Substitutions in a minibinder against a pyridoxamine 5'-phosphate oxidase N-terminal domain-containing protein

Target sequence: MTQLRPAPPAPRSTTQRREHAQAQLRNRYELWLATGGVAGPHLIPVNYVWDGAQLIMATFEASPTVANLRVNAAARVAVGDHDDVTMIDGTVALVPVGELEPDLAEAFARVSHDPRVMPGLIYLRFRPRRAQVWNGFHEFTNRTVMRDGTWVH

Starting binder sequence: MKIEIKSDGGKELTIEEAQKLVKEHKGKRVTLTIYLSDPNKKGKKIINMSPNGINKRLLEDILEILKKYEKEKDPEKVYKIIMKRVKEFFKDF

Predicted starting complex, target first:
């Protein structure tokens, strides 16, 4: 029986998708950060550093993003494009300047701006809880590559 | 006032050289450090920023401010103007 349309490619394995998500995080400088609070959802592009386990970002302490995070630490980040999705849910701790590990503070300063020398800023420490990776419809099933803070192997 | 602009490795740049570096930036790790000081006083105001992502436009604006106020004597005045622009740029973030 002749197919009228090409068969979709096989989905990438969980290992391949986990490795892809980690490579995306290492190779990019920006992501979209979604927060929610009393005023509803808020979505901004931010620079970040990934250390293999957490994202470090920073923004102004007086921002709507930080206002949301003070009432609801839950956040979502999106890395990649519409057809190459890495979507991560997690929680954000607000870390005052001077309280972040010095090597992370230095790494962040090299990709963005430096809260240690510019006033009014606060660090955002994002800890992943759930990650989903897909690059098209054929990958929707089994797209979770992190559950409850643990990468799926 | 004295304006010093240094790139990675401590290379000093003119404002125009920094503007060119930011314009031609292609996503590599590059950091500019801008020092504003009064030759008659101790202390420097410091702005450190990489032109990655949304910072590229902001850093272009900062360098234009430095060029406009290159002959200003008071580094605190120029620093306040720059930081006002930074806050306005991020006010809805």
């Amino acid at each position: 029986m002749t197919q009228l349309r090409p068969a979709p490619p096989a989905p990438r394995s969980t290992t391949q998708r986990r490795e892809h998500a980690q490579a995306q995080l290492r190779n990019r400088y920006e992501l979209w950060l979604a927060t929610g609070g009393v005023a509803g959802p808020h979505l901004i592009p931010v620079n970040y550093v990934w250390d293999g386990a957490q994202l470090i970002m920073a923004t102004f302490e007086a921002s709507p993003t930080v206002a949301n995070l003070r009432v609801n630490a839950a956040a979502r980040v999106a890395v990649g494009d519409h057809d190459d999705v890495t979507m991560i849910d997690g929680t954000v701790a607000l870390v005052p300047v001077g309280e972040l590990e010095p090597d992370l503070a230095e790494a962040f300063a090299r990709v963005s701006h430096d809260p240690r020398v510019m006033p009014g800023l606060i660090y955002l420490r994002f800890r992943p809880r759930r990650a989903q990776v897909w690059n098209g419809f054929h990958e929707f099933t089994n797209r979770t590559v992190m559950r409850d803070g643990t990468w799926v192997h | 006032m004295k304006i010093e602009i240094k790139s990675d490795g401590g290379k000093e740049l003119t404002i125009e050289e920094a503007q060119k570096l930011v314009k031609e930036h292609k996503g590599k790790r590059v950091t500019l450090t801008i020092y504003l000081s009064d030759p008659n006083k101790k202390g420097k105001k410091i702005i450190n920023m990489s032109p990655n992502g949304i910072n590229k436009r902001l850093l272009e604006d900062i360098l234009e401010i430095l060029k406009k106020y290159e002959k200003e004597k008071d580094p605190e005045k120029v620093y306040k103007i720059i930081m006002k622009r930074v806050k306005e740029f991020f006010k809805d973030f």

The site includes target residues E106 to P119 and a second patch around H42, I44, P45, F60 and T65. The binder's third strand and adjoining loop run along target V111 to V117, its third helix covers target F60, and its terminal F93 rests on target I44 and P45. All structures and binding outcomes here are computational predictions, and none comes from an assay. Each design is built from and compared with the incumbent, the best design so far.

The first design substitutes M to S at position 49 and D to T at position 92. Predicted target engagement is comparable to the incumbent's, and neither substitution is kept. S49 hydrogen bonds to target H113, which methionine only grazed, but binder S50 and N55 lose hydrogen bonds to target S112. T92 retains the backbone hydrogen bond to target H42.

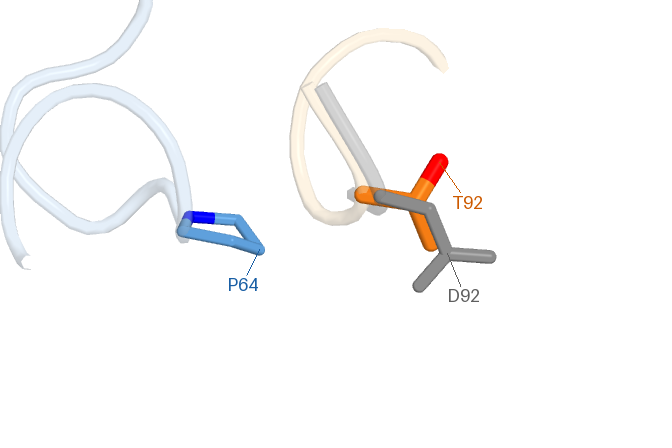
D to T at position 92 near target P64, with the old side chain gray, the new one orange and target residues blue. The close-ups each come from a single predicted structure, whose polar contacts are dashed; the text goes by what most predictions agree on, which may be fewer bonds.

With I to M at position 47 and N to Q at position 52, the binder is predicted to bind less avidly, and both are discarded. I47 hardly reached target M118, whereas N52 lay against target Y29 and hydrogen bonded to the target V111 backbone. The longer glutamine may fit poorly there, but no reliable pose emerges to show it.

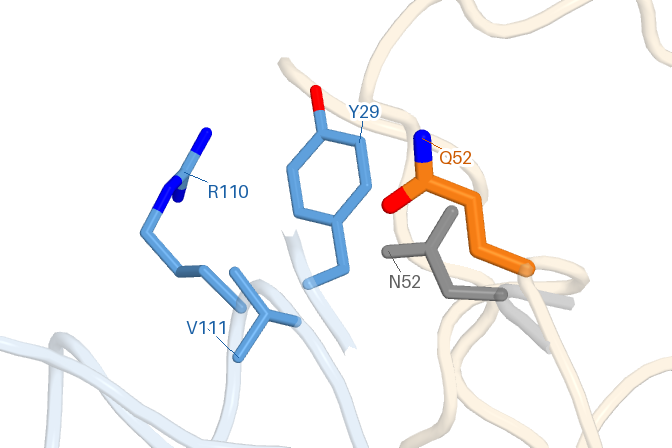
N to Q at position 52, overlaid on the earlier pose, with target Y29, R110 and V111.

The design with K to L at position 28 and V to A at position 30 behaves in the model as an equivalent binder, so the incumbent stands. L28 gives up a marginal contact with target Y29, and A30, like valine, only brushes target R110. Both side chains appear peripheral.

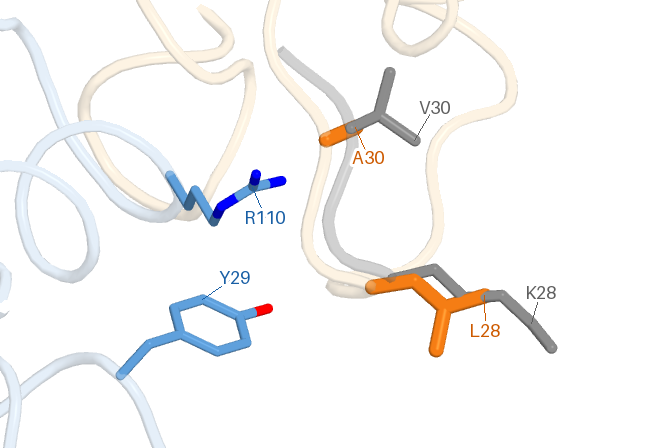
K to L at position 28 and V to A at position 30, with target Y29 and R110.

Substituting R to E at position 29 and F to I at position 93 reduces predicted engagement, and the pair is dropped. R29 packed against target V111, and F93 covered target I44 and P45. The variant cannot be placed with confidence, so either the charge reversal or the loss of the aromatic ring could be responsible.

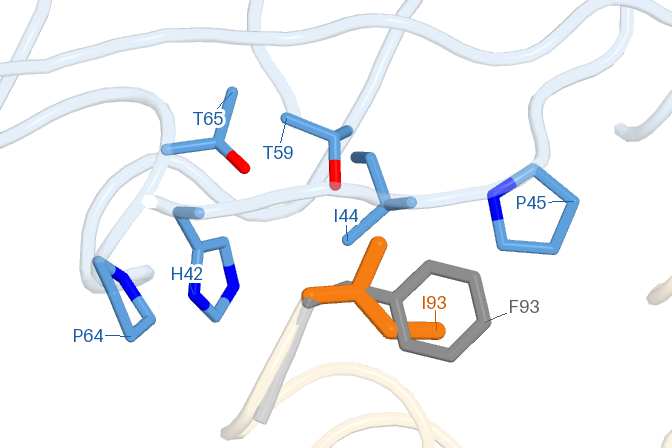
F to I at position 93, with target H42, I44, P45 and T65.

The design with I to N at position 46 and D to E at position 92 is expected to bind about as well as the incumbent, which remains. N46 takes over the packing against target V117, and E92 still bonds to target H42. That bond uses the binder's backbone, which probably explains why D, T and E all serve.

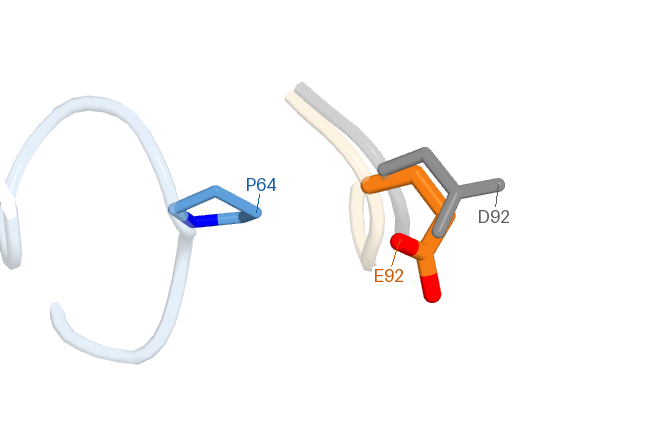
D to E at position 92, near target P64.

Combining R to K at position 29 with S to I at position 50 gives a compromised binder in the model, and it is set aside. Both original residues packed on target V111, and S50 also paired backbones with target S112. A branched side chain may crowd this junction, although the pose is too uncertain to separate the two substitutions.

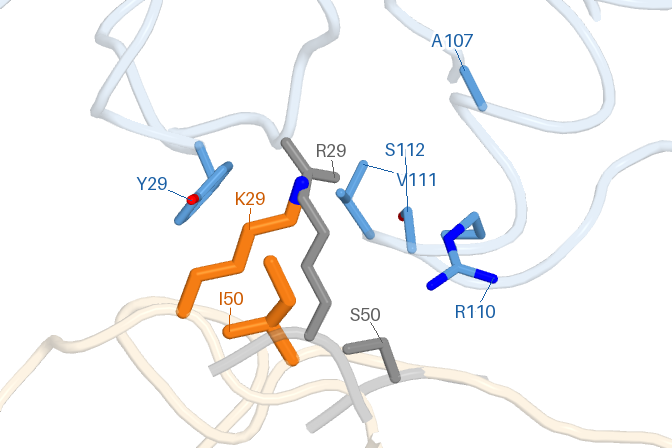
S to I at position 50 and R to K at position 29, with target Y29, R110, V111 and S112.

For G to V at position 27 with I to F at position 46, computed engagement is about unchanged, and neither is retained. V27 loses glycine's faint contact with target Y29, and F46 touches target V117 less than isoleucine did. Nearby contacts with target R110 are exchanged with no evident net benefit.

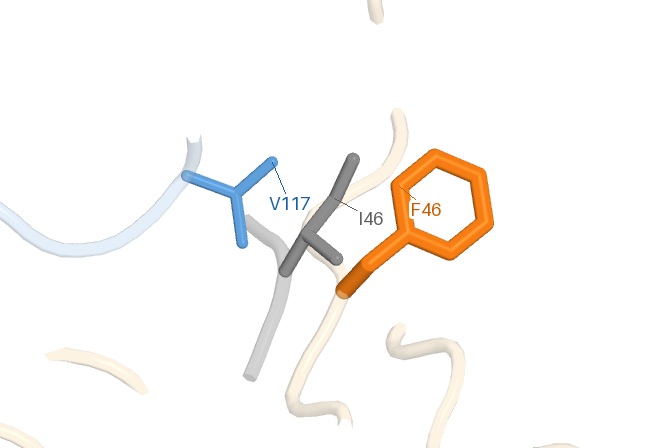
I to F at position 46, beside target V117.

The design with M to F at position 49 and F to P at position 93 is predicted to bind far less avidly and is rejected. It has no dependable pose. M49 made only glancing contacts, while F93 both packed on the target and paired backbones with target T65. Proline removes the aromatic ring and the backbone NH, making it the likelier cause.

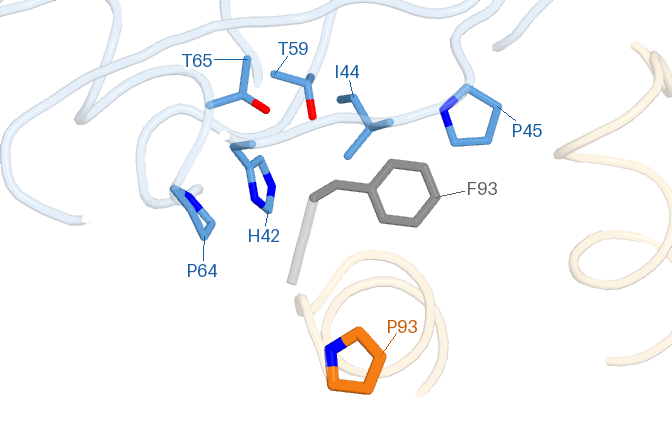
F to P at position 93, overlaid on the earlier pose, with target H42, I44, P45 and T65.

With K to L at position 28 and N to R at position 55, the modelled binder is equivalent to the incumbent and does not replace it. L28 again makes no lasting contact. N55 hydrogen bonded to target S112, and arginine extends this to target N47 and H113. The richer contacts do not explain the unchanged outcome.

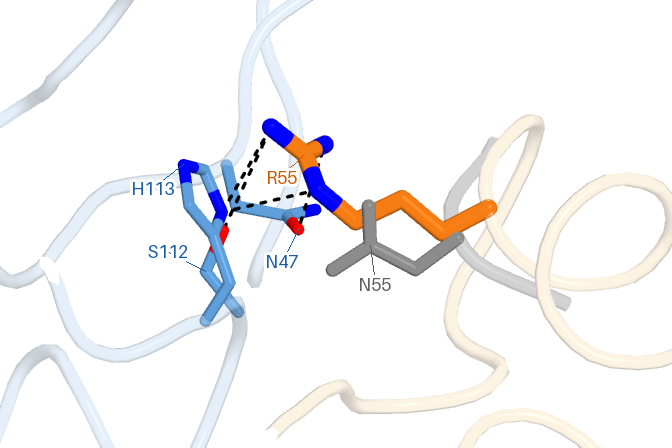
N to R at position 55, with target N47, S112 and H113.

Substituting D to N at position 8 and R to K at position 29 improves predicted engagement, and this design becomes the incumbent. N8 gives up the salt bridge to target R110, K29 keeps the packing on target V111, and binder S50 gains a hydrogen bond to the target V111 backbone. These contacts do not clearly account for the gain. They do suggest that the salt bridge is dispensable and that isoleucine was the liability when K29 was paired with I50.

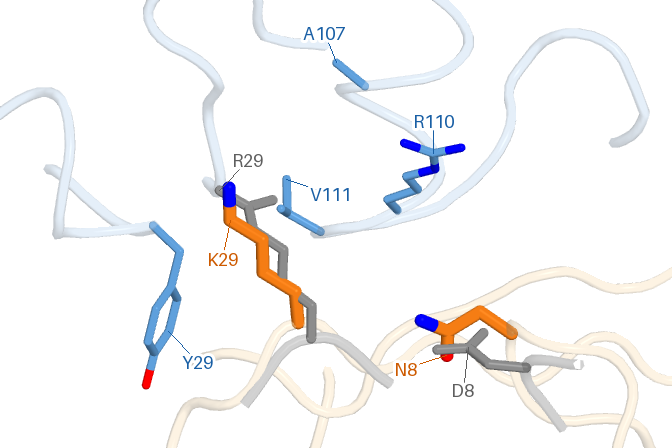
R to K at position 29 and D to N at position 8, with target Y29, R110 and V111.

The design with S to W at position 50 and F to Y at position 90 is expected to bind less avidly and is not kept. Y90 stays on target F60 and also reaches target H113. W50 packs on target Y29 and V111 but forfeits serine's hydrogen bonds to target V111 and S112, while binder N52 loses its hold on target Y29 and V111. The bulky indole probably displaces this loop.

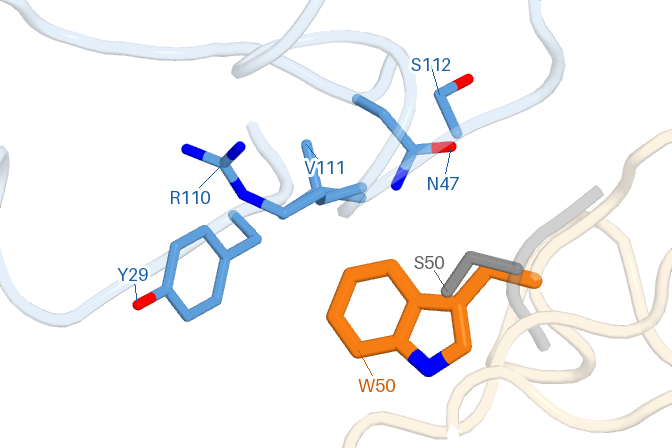
S to W at position 50, with target Y29, N47, V111 and S112.

The design with V to E at position 30 and F to V at position 90 models as a compromised binder, leaving the incumbent in place. V30 scarcely met target R110, but F90 packed on target F60. Valine may be too short to replace that aromatic contact, though no trustworthy pose is available to confirm this.

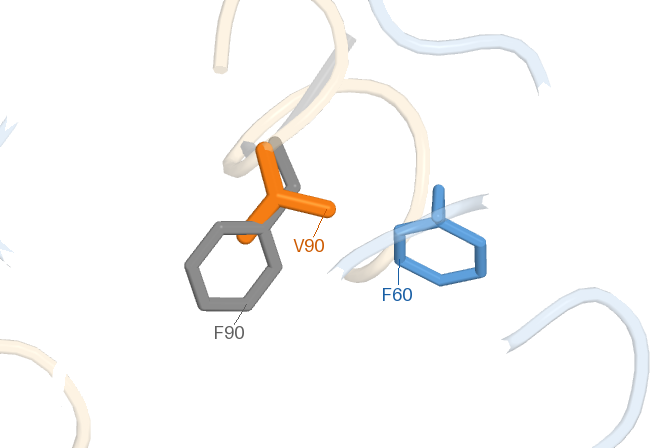
F to V at position 90, beside target F60.

Substituting N to K at position 48 and S to I at position 50 lowers computed engagement, and both are discarded. K48 stays against target D114 but brings a positive charge close to target R116 without forming a salt bridge. I50 keeps the backbone pairing with target S112 and loses the hydrogen bond to target V111. Binder T31 also loses its bonds to the target A109 and R110 backbone. Every design with a larger residue at position 50 has fared worse, suggesting that space there is limited.

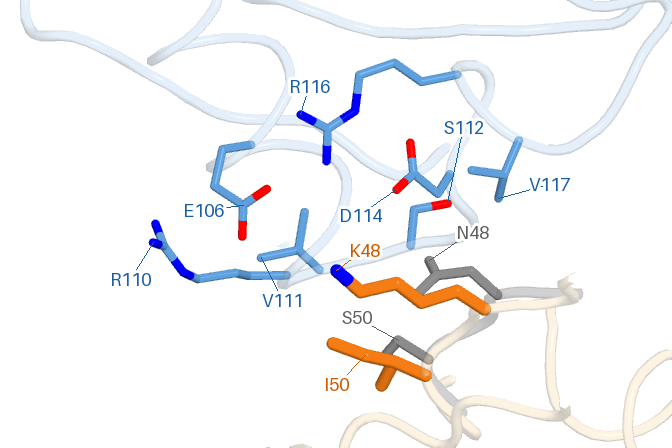
N to K at position 48 and S to I at position 50, with target V111, S112, D114 and R116.

The design with T to S at position 31 and N to R at position 48 is predicted to bind far more avidly and becomes the incumbent. S31 only skims target A109 and R110, where threonine hydrogen bonded. Asparagine at 48 contacted only target D114, whereas R48 forms salt bridges with target E106 and D114 and packs on target A109. Its long reach and broad guanidinium group plausibly outweigh repulsion from target R110 and R116, something lysine may not achieve. The effect of S31 is not isolated.

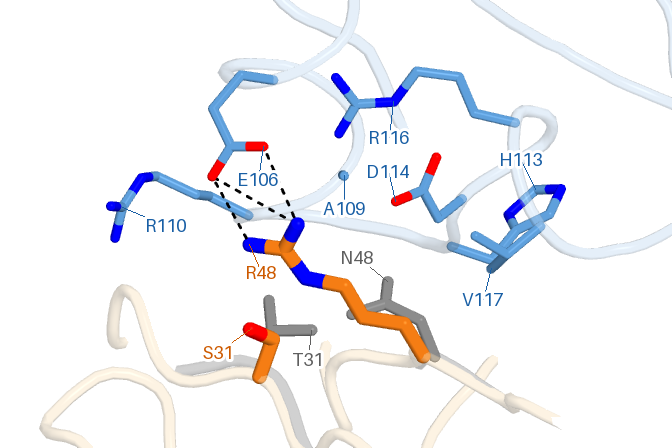
N to R at position 48 and T to S at position 31, with target E106, A109, R110, D114 and R116.

With M to F at position 49 and N to L at position 52, the model gives an improved binder, and both substitutions carry forward. F49 extends methionine's packing on target H113 to target M118. L52 trades a hydrogen bond to the target V111 backbone for packing on that residue, while staying against target Y29. Binder V30 also gains backbone pairing with target R110. Fuller nonpolar contact is a plausible explanation, and the result points further to proline as the problem when F49 was paired with P93.

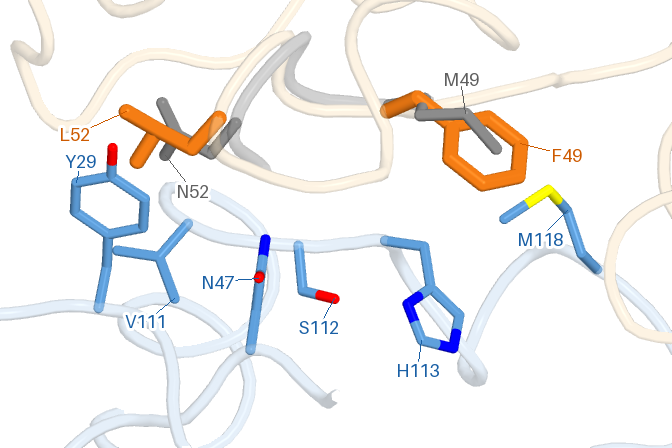
N to L at position 52 and M to F at position 49, with target Y29, V111, H113 and M118.

Substituting I to E at position 46 and F to Y at position 49 sharply reduces predicted engagement, so the incumbent stands. E46 still packs on target V117, and Y49 on target H113 and M118, although binder N8 and S31 lose contact with target R110. A charge or hydroxyl may be costly against these largely nonpolar surfaces, but the contacts do not explain so large a drop.

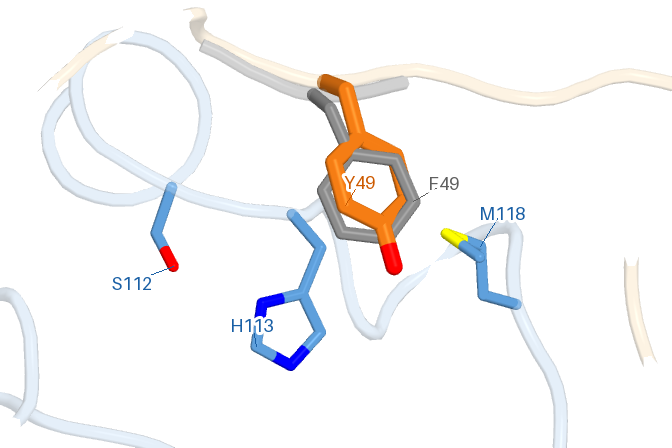
F to Y at position 49, with target S112, H113 and M118.

The best design overall carries N8, K29, S31, R48, F49 and L52. It has a confidently modelled interface and is predicted to bind far better than the starting binder.

Final binder sequence: MKIEIKSNGGKELTIEEAQKLVKEHKGKKVSLTIYLSDPNKKGKKIIRFSPLGINKRLLEDILEILKKYEKEKDPEKVYKIIMKRVKEFFKDF

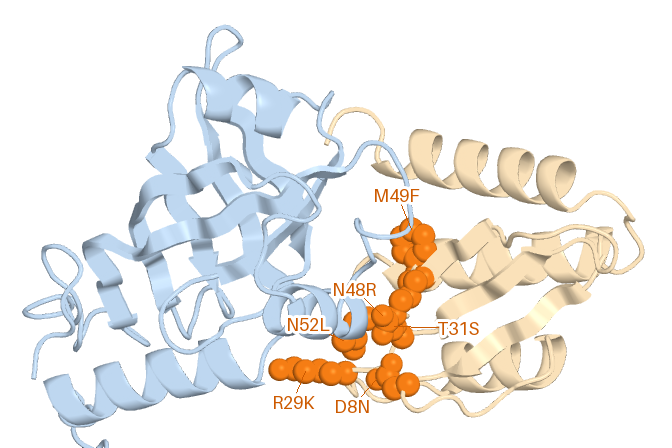
The final complex, with the target pale blue, the binder pale orange and side chains that differ from the start as orange spheres.

The predictions favor a binder that pairs backbones with target R110, S112 and D114, and whose positions 48 to 52 match the surface there. That means arginine at 48 to bridge target E106 and D114, phenylalanine at 49 on target H113 and M118, a small serine at 50, and leucine at 52 against target Y29 and V111. At the other patch, they favor keeping F90 on target F60 and F93 on target I44 and P45. Positions 27, 28, 55 and 92 appear tolerant, and position 46 accepts asparagine or phenylalanine.

The predictions disfavor bulk at position 50, loss of the aromatic ring at 90 or 93, and the combination of E46 with Y49. Glutamate at 29 or 30, lysine at 48, and methionine at 47 with glutamine at 52 also appear only in poorer designs. Because all substitutions were made in pairs, these preferences for individual positions remain inferences.